User: The target is a Roadblock/LAMTOR2 domain-containing protein from Nitrososphaerota, possibly just one domain of it.

Target sequence: MADIQTPSPELQSLLEEVIRVSRGSVEVAIVSKPDGTPVAQVNASSVGAEYLGAAISAISGVVSSILEVMHIGDYRRIVVELDGKRYLFIFQYRGDVVALITKLNPNLGFVNLLLDLYFKEEETIEEL

Starting minibinder: HEEEDELAEFIKELADEFIAEIKELAQKIKDEEENNPNGDPNSPKMKKLMKELRELVKTALGIIIKLLQEGLNAFEEEEEEEEEEEKKKKKQ

Backbone model:
């Protein structure tokens, strides 16, 4: 029994809300395990969720590897400008890799605000 | 689809190879630090190793992002075809 592809209803709902609130600024959203297995997605099926999951987890793994080697910690957010001024945002959420792909020429400040609102990690502030 | 699964596996294997190369080069940097008792972090050899590491990471990310971009281009082509089909149906 090797059938493991179980979507996460919580993550699925989160991605759908982000897409809706973005008013078209975010066109594709996906959550993938570190090994590249997609666990939630919106609009990624026509691209190939397996392909996209592999690609974003690969980018995450390479970046995390170099940061680990340099003893700097881990990344918070990777932003890639794609052809036509679409943007790929990659970040980690509860141990998974999340990616958002924007429309052409989005308002980057607005997209970053959405990330801050919807993917906030539960940080305690006692450290300060 | 089987073609998408093959591409996904290729990307995963490629990433593993790049990560192994990154770690190997990092080991060379560590060995250089240990073999140089006065440990000058700005020596010509250390600068060369650091440059090699930066170039390797740039190449790795560049290739993976290019592959991702090609997948997105295929998605856009499919969307255009669906819009043309909807247009033809609405003309009736």
């Amino acid at each position: 029994m090797a059938d493991i592809q179980t979507p996460s209803p919580e993550l699925q709902s989160l991605l759908e809300e982000v897409i809706r609130v973005s008013r078209g600024s975010v066109e594709v959203a996906i959550v993938s395990k570190p090994d590249g297995t997609p666990v939630a997605q919106v609009n990624a099926s026509s691209v190939g969720a397996e392909y996209l999951g592999a690609a974003i987890s690969a980018i995450s793994g390479v970046v995390s590897s170099i940061l680990e080697v340099m003893h700097i910690g881990d990344y918070r957010r990777i932003v890639v400008e794609l052809d036509g001024k679409r943007y790929l945002f990659i970040f980690q959420y509860r141990g998974d890799v999340v990616a958002l792909i924007t429309k052409l020429n989005p308002n980057l400040g607005f997209v970053n605000l959405l990330l801050d609102l919807y993917f906030k990690e539960e940080e305690t502030i006692e450290e300060l | 689809h089987e073609e998408e699964d093959e591409l996904a596996e290729f990307i995963k294997e490629l990433a593993d190879e790049f990560i192994a190369e990154i770690k190997e080069l990092a080991q060379k940097i560590k060995d250089e630090e240990e073999n140089n008792p006065n440990g000058d972090p700005n020596s010509p050899k250390m600068k060369k190793l650091m440059k090699e590491l930066r170039e390797l990471v740039k190449t790795a990310l560049g290739i993976i992002i290019k592959l991702l971009q090609e997948g997105l281009n295929a998605f856009e082509e499919e969307e255009e075809e669906e819009e043309e089909e909807e247009k033809k149906k609405k003309k009736q």

Advisor: Every structure and every effect on binding here is a computer prediction, not a measurement.

User: What does Ala26Leu do to the binder?

Advisor: It makes a poorer predicted binder. Ala26, on the first helix, rests against the target's Val69, whereas the leucine variant has no reliable placement. A larger side chain may be awkward to accommodate there.

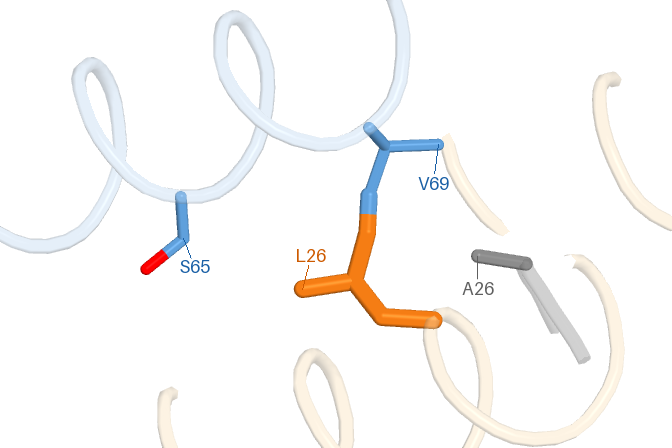
Ala26Leu near target Ser65 and Val69, with old side chains in gray, new ones in orange and target residues in blue. These views use one predicted model apiece and draw its polar contacts as dashes; only those that persist from model to model count as bonds in the text.

User: And Ala15Leu?

Advisor: That variant is a far poorer predicted binder. Ala15, also on the first helix, meets target Ala58, and with leucine the docking becomes uncertain. Facing alanines let helices approach closely, so extra bulk probably holds them apart.

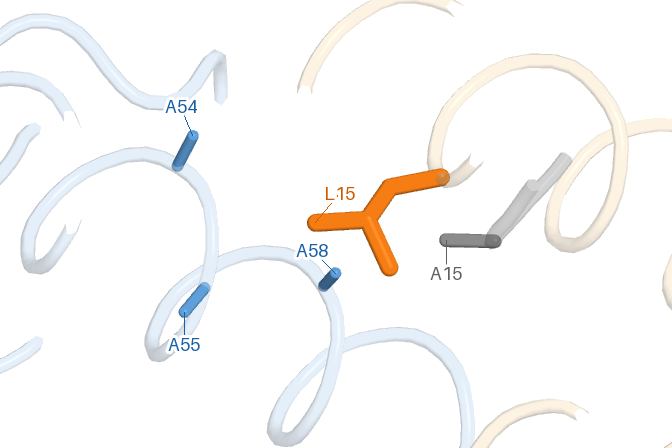
Ala15Leu with target Ala54, Ala55 and Ala58.

User: What about Ala26Leu + Phe75Ile?

Advisor: The pair is a poorer predicted binder than the start. Phe75, on the second helix, originally lies against target Ser46 and Val47. No dependable complex emerges, as with Ala26Leu alone, so this says little about isoleucine.

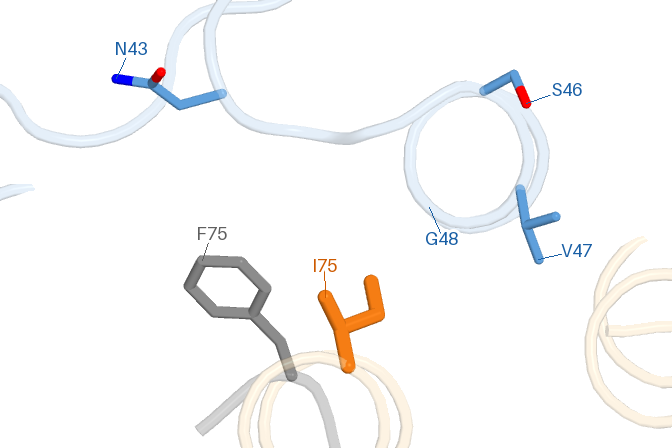
Phe75Ile with target Asn43, Ser46, Val47 and Gly48.

User: How does Asp5Ile + Phe75Ile fare?

Advisor: It is a better predicted binder and becomes the best design so far. Asp5 only grazes target Glu50, and Ile5 has no consistent partner, though removing an acid near another could help. Ile75 trades the ring's contacts for target Gly48 and Leu52, where a compact hydrophobic group may fit better. Binder Glu4 gains target Val47, while Leu72 loses it and binder Glu76 nears the like-charged target Glu27. Neither edit can be credited separately.

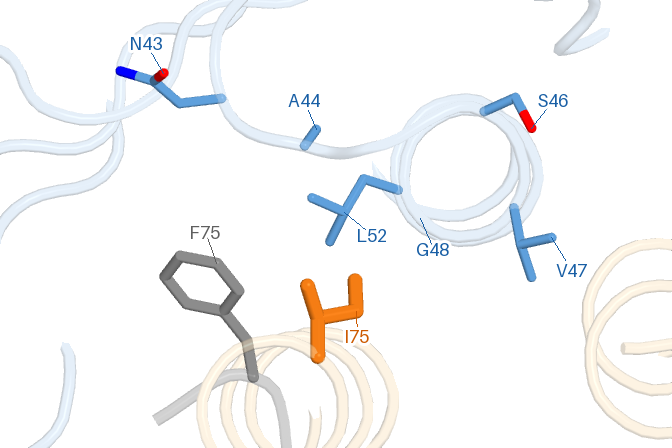
Phe75Ile with target Asn43, Ala44, Ser46, Val47, Gly48 and Leu52.

User: With those edits kept, what about Ala15Leu + Glu79Ala?

Advisor: This is a far poorer predicted binder, with no trustworthy placement. Binder Glu79 only brushes target Asn43 beforehand. Disturbing the fit of Ala15 against target Ala58 could explain the result, since Ala15Leu is already costly alone.

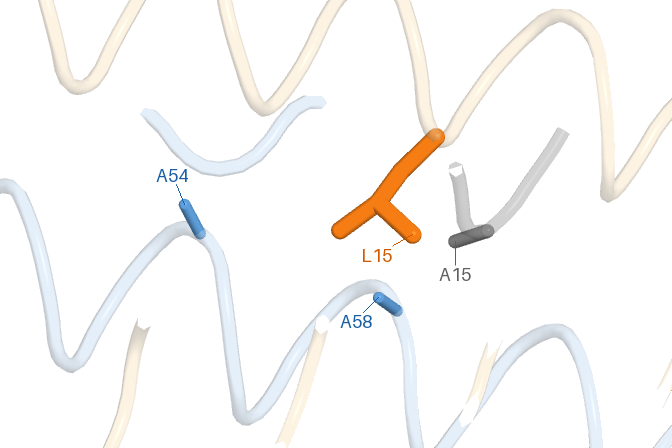
Ala15Leu beside target Ala54 and Ala58.

User: What happens with Lys23His?

Advisor: Histidine gives a better predicted binder, now the best design so far. Lys23, on the first helix, hardly reaches target Ser65. His23 settles against target Val69, and binder Ile22 joins it. A ring may cover that hydrophobic side chain better than a flexible, charged lysine does.

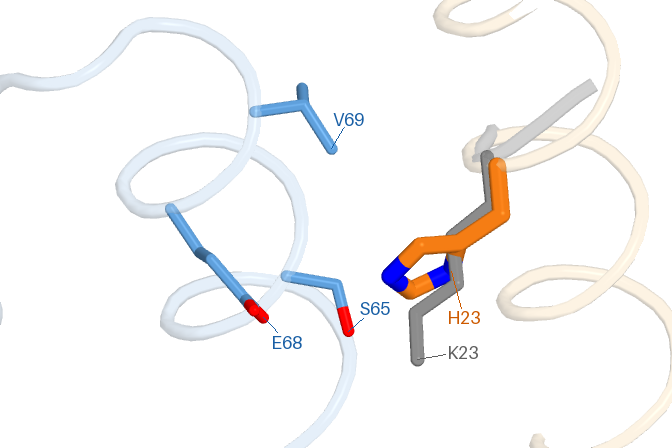
Lys23His with target Ser65, Glu68 and Val69.

User: Building on that, how is Ile11Leu + Ala26Leu?

Advisor: It comes out as a far poorer predicted binder. Ile11 nestles among target Tyr51, Ala54 and Ala55, but Leu11 merely skims Tyr51. Leu26 reaches target Ser65 as well as Val69, yet the binder shifts and its Leu7 loses Tyr51. Isoleucine's branching may matter, although Ala26Leu is a liability by itself.

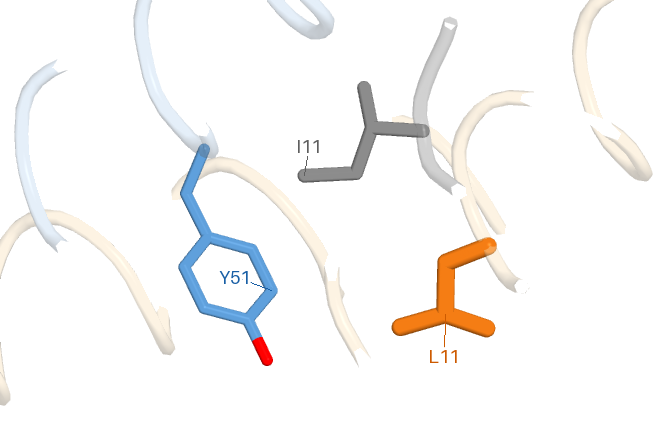
Ile11Leu beside target Tyr51, with the old binder overlaid on the new pose.

User: And Ala60Thr + Leu72Ala?

Advisor: Together they make a far poorer predicted binder, whose position is unresolved. On the second helix, Ala60 contacts target Val62, and Leu72 contacts target Ile101. Threonine might crowd the first site, or alanine might leave a gap at the second.

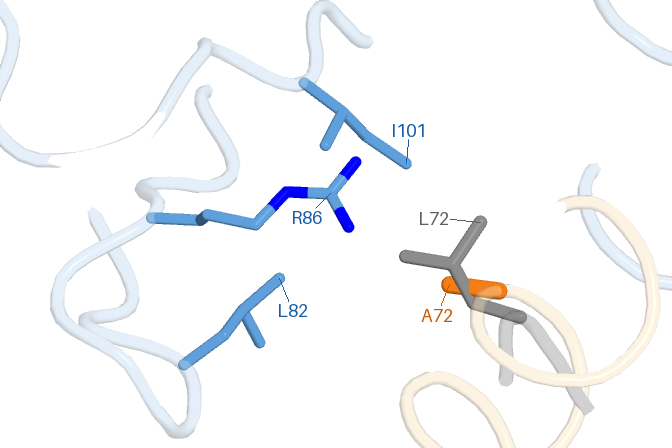
Leu72Ala with target Leu82, Arg86 and Ile101.

User: What about Ile19Val + Ala26Leu?

Advisor: The result is a far poorer predicted binder. Ile19 spans target Gly61, Val62 and Ser65, while the shorter valine keeps only Val62. Leu26 adds target Ser65 and Ile66, but binder Leu7 loses target Tyr51 and Ile11 loses Ala54. Gains at one end of the helix seem to come at the other's expense.

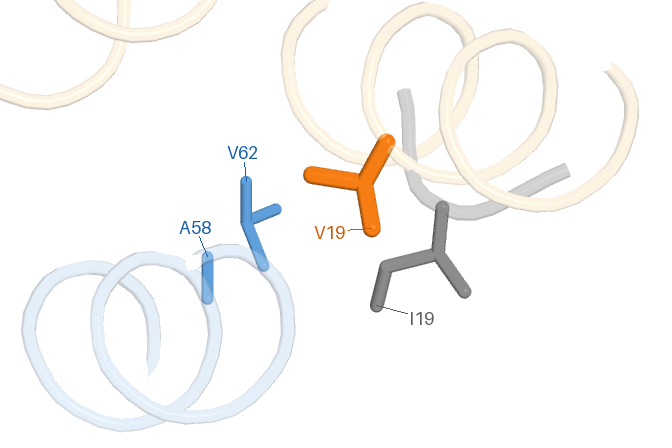
Ile19Val near target Ala58 and Val62, with the old binder overlaid on the new pose.

User: How does Ala26Leu + Gln69Lys do?

Advisor: It is a far poorer predicted binder, lacking a credible docked position. Binder Gln69 normally hydrogen-bonds to the backbone of target Asp83. Lysine may not reproduce that geometry despite complementing the aspartate's charge, but its effect is entangled with Ala26Leu.

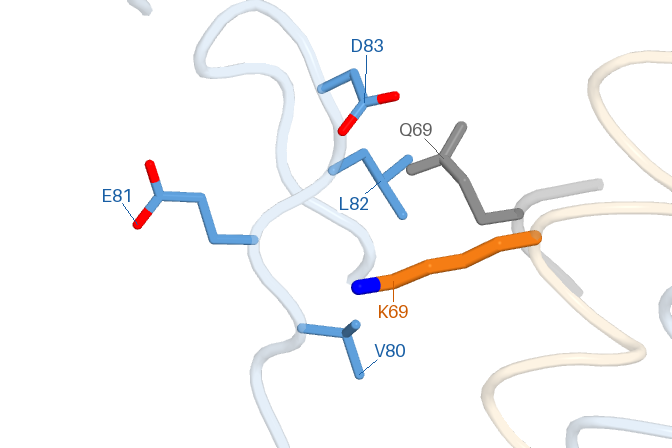
Gln69Lys with target Val80, Glu81, Leu82 and Asp83.

User: What about Leu67Ala?

Advisor: That edit alone yields a far poorer predicted binder, with uncertain docking. Binder Leu67 hydrogen-bonds to target Tyr51 through its backbone, which alanine also has, so the contacts don't explain the loss. The leucine may help hold the binder's helices in position.

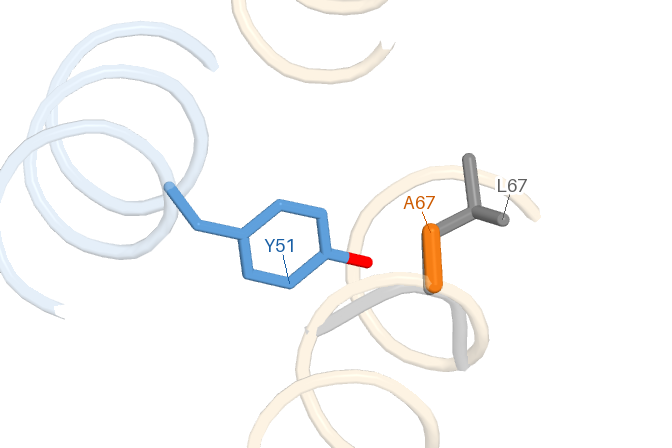
Leu67Ala beside target Tyr51.

User: And Leu68Phe + Gly71Asn?

Advisor: This variant is a poorer predicted binder. Binder Leu68 contacts target Ala55 and Leu88, and phenylalanine extends that to Leu52, Leu82 and Ile101. Gly71 scarcely meets target Tyr51, while Asn71 lies against it and forms a hydrogen bond. These richer contacts don't account for the outcome, though either larger residue could introduce strain.

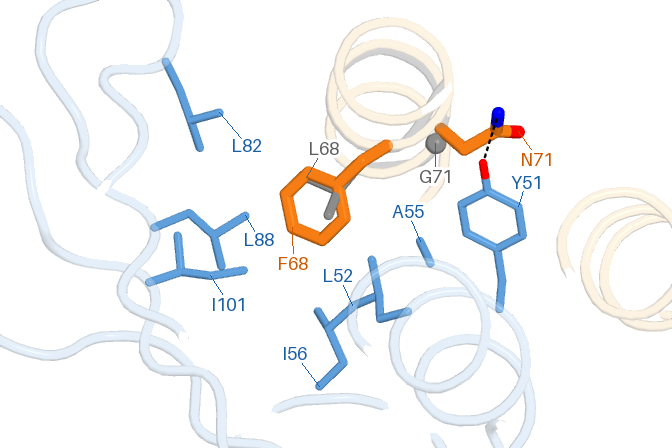
Leu68Phe + Gly71Asn with target Tyr51, Leu52, Ala55, Ile56, Leu82, Leu88 and Ile101.

User: What comes of Ile11Leu + Ala15Leu + Glu76Asp + Glu79Leu?

Advisor: A far poorer predicted binder. Leu11 again gives up target Ala54 and Ala55. Leu15 still meets target Ala58, but the binder moves and its Ile19 loses target Gly61 and Val62, consistent with bulk displacing the helix. Asp76 keeps the salt bridge to target Arg86 without the close approach to Glu27, and Leu79 finds no lasting partner.

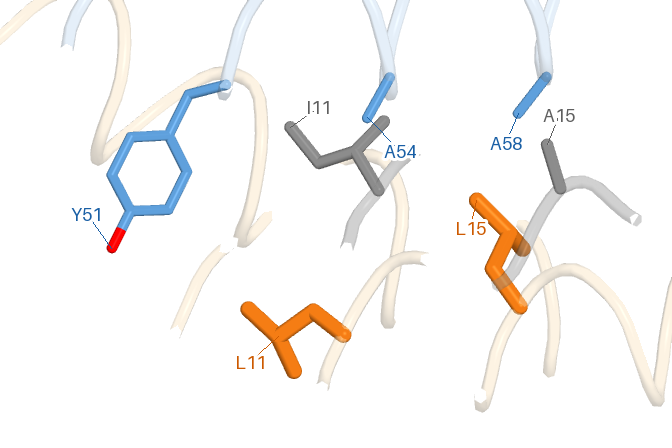
Ile11Leu + Ala15Leu near target Tyr51, Ala54 and Ala58, with the old binder overlaid on the new pose.

User: How about Glu9Arg + Asp16Asn + Lys58Glu + Glu79Phe?

Advisor: This set is a better predicted binder and is carried forward as the best design so far. Binder positions 9, 16 and 58 have no stable target contact before or after. Where Glu79 only brushes target Asn43, Phe79 lies across the loop of Asn43, Ala44 and Ser45. A broad ring covering that surface is a plausible cause, but the other edits alter charge and could contribute.

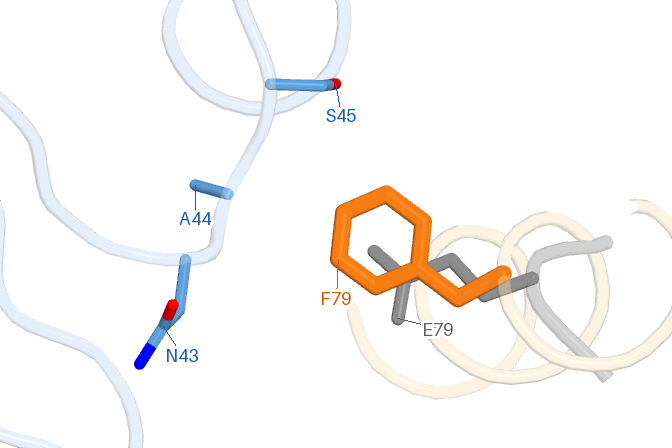
Glu79Phe with target Asn43, Ala44 and Ser45.

User: From there, what does Lys12Tyr + Leu61Ile + Leu68Trp + Gln69His do?

Advisor: It produces a far poorer predicted binder that cannot be placed reliably. All four binder positions have target partners beforehand: Lys12 has Gly36 and Ala54, Leu61 has Ile59, Val62 and Val63, Leu68 has Ala55 and Leu88, and Gln69 has Leu82 and Asp83. Tryptophan may be too large, but any of the edits could be responsible.

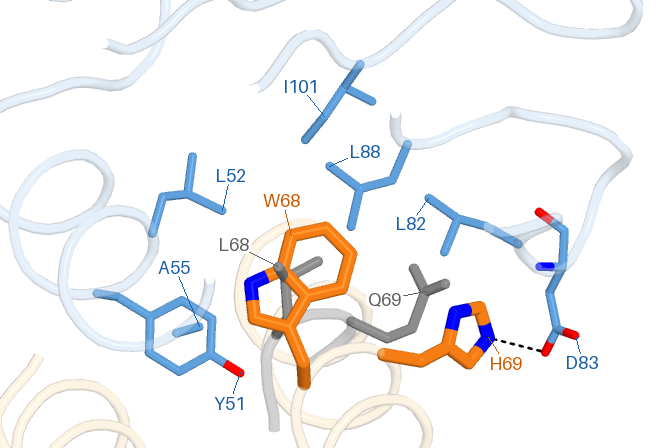
Leu68Trp + Gln69His with target Tyr51, Leu52, Ala55, Leu82, Asp83, Leu88 and Ile101.

User: And Phe18Tyr + Ile65Val + Leu67Ala + Ile75Val?

Advisor: The combination is a far poorer predicted binder. Tyr18 loses phenylalanine's faint touch on target Val62, and Val65 loses isoleucine's hold on target Ile59 and Val80. Ala67 meets target Ala55 instead of bonding to Tyr51, while Val75 keeps target Ala44 but drops Gly48 and Leu52. The binder shifts, perhaps because three shortened side chains leave it undersupported, although Leu67Ala alone is very costly.

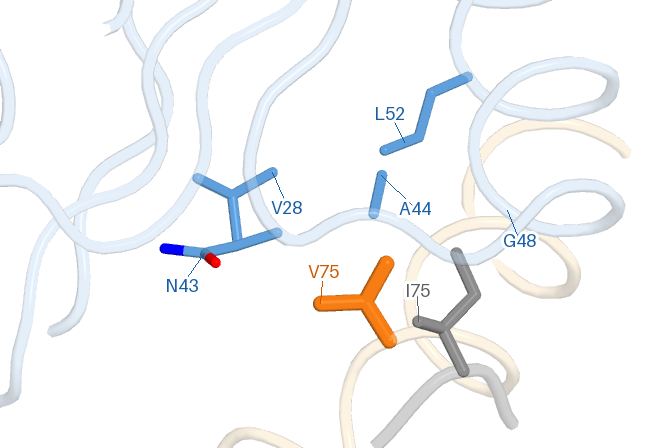
Ile75Val with target Val28, Asn43, Ala44, Gly48 and Leu52.

User: What about Ile19Leu + Leu68Arg?

Advisor: That is a far poorer predicted binder, with no convincing docking. Leu19 may not match isoleucine's fit over target Gly61, Val62 and Ser65. Arg68 would bring a charge to hydrophobic target Ala55 and Leu88, a likely penalty, though the edits aren't separated.

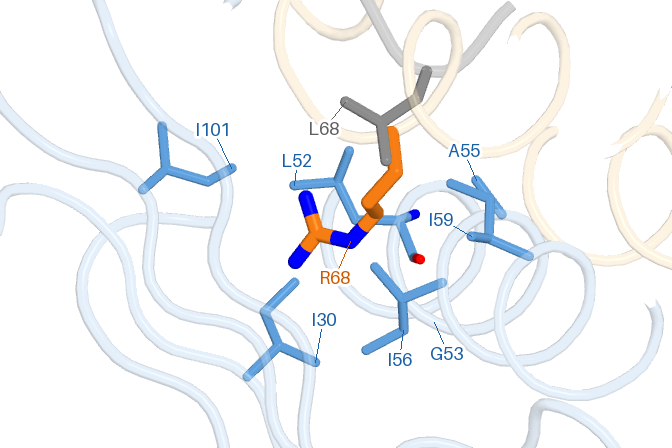
Leu68Arg near target Leu52, Ala55, Ile59 and Ile101, with the variant overlaid on the earlier design's pose.

User: Which design is best overall?

Advisor: The one carrying Asp5Ile + Glu9Arg + Asp16Asn + Lys23His + Lys58Glu + Phe75Ile + Glu79Phe. It is a far better predicted binder than the start, with a confidently modelled interface. In this complex Ile5 touches target Glu50, while His23 is no longer a clear contact and Ile22 remains against target Val69.

Its sequence: HEEEIELARFIKELANEFIAEIHELAQKIKDEEENNPNGDPNSPKMKKLMKELRELVETALGIIIKLLQEGLNAIEEEFEEEEEEEKKKKKQ

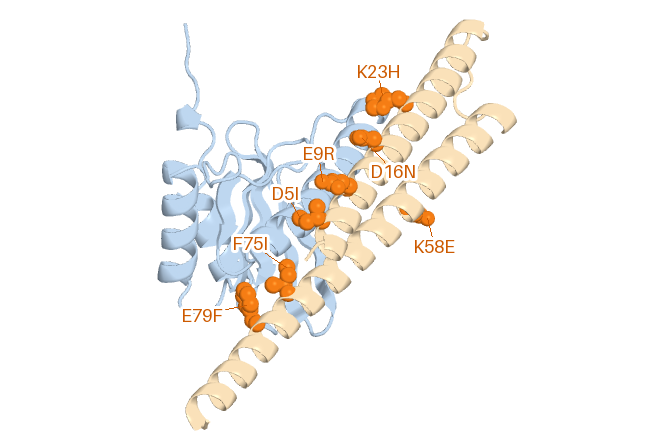
The final complex, with the target pale blue, the binder pale orange and side chains that differ from the start as orange spheres.

User: What does this target want from a binder?

Advisor: The predictions favor two helices fitted closely along the target's largely hydrophobic helix from Tyr51 to Val69. On the binder's first helix, they favor small alanines at 15 and 26, isoleucines at 11 and 19, and histidine over lysine at 23.

On the second, medium-sized hydrophobic residues carry the interface: Leu53 and Val57 against target Ile66, Leu61, Ile64 and Ile65 around target Ile59, and Leu68 and Leu72 toward target Leu88 and Ile101. Leucine is preferred to alanine at 67. Binder Gln69 and Glu76 provide polar links to target Asp83 and Arg86. Ile75 and an aromatic Phe79 cover the region around target Ala44, although both arrive alongside other edits.

The predictions argue against leucine at binder positions 15 and 26 and, less certainly because the edits are combined, against trimming interface hydrophobics or putting rings or charge at 68. Extra contacts alone do not make a better predicted binder.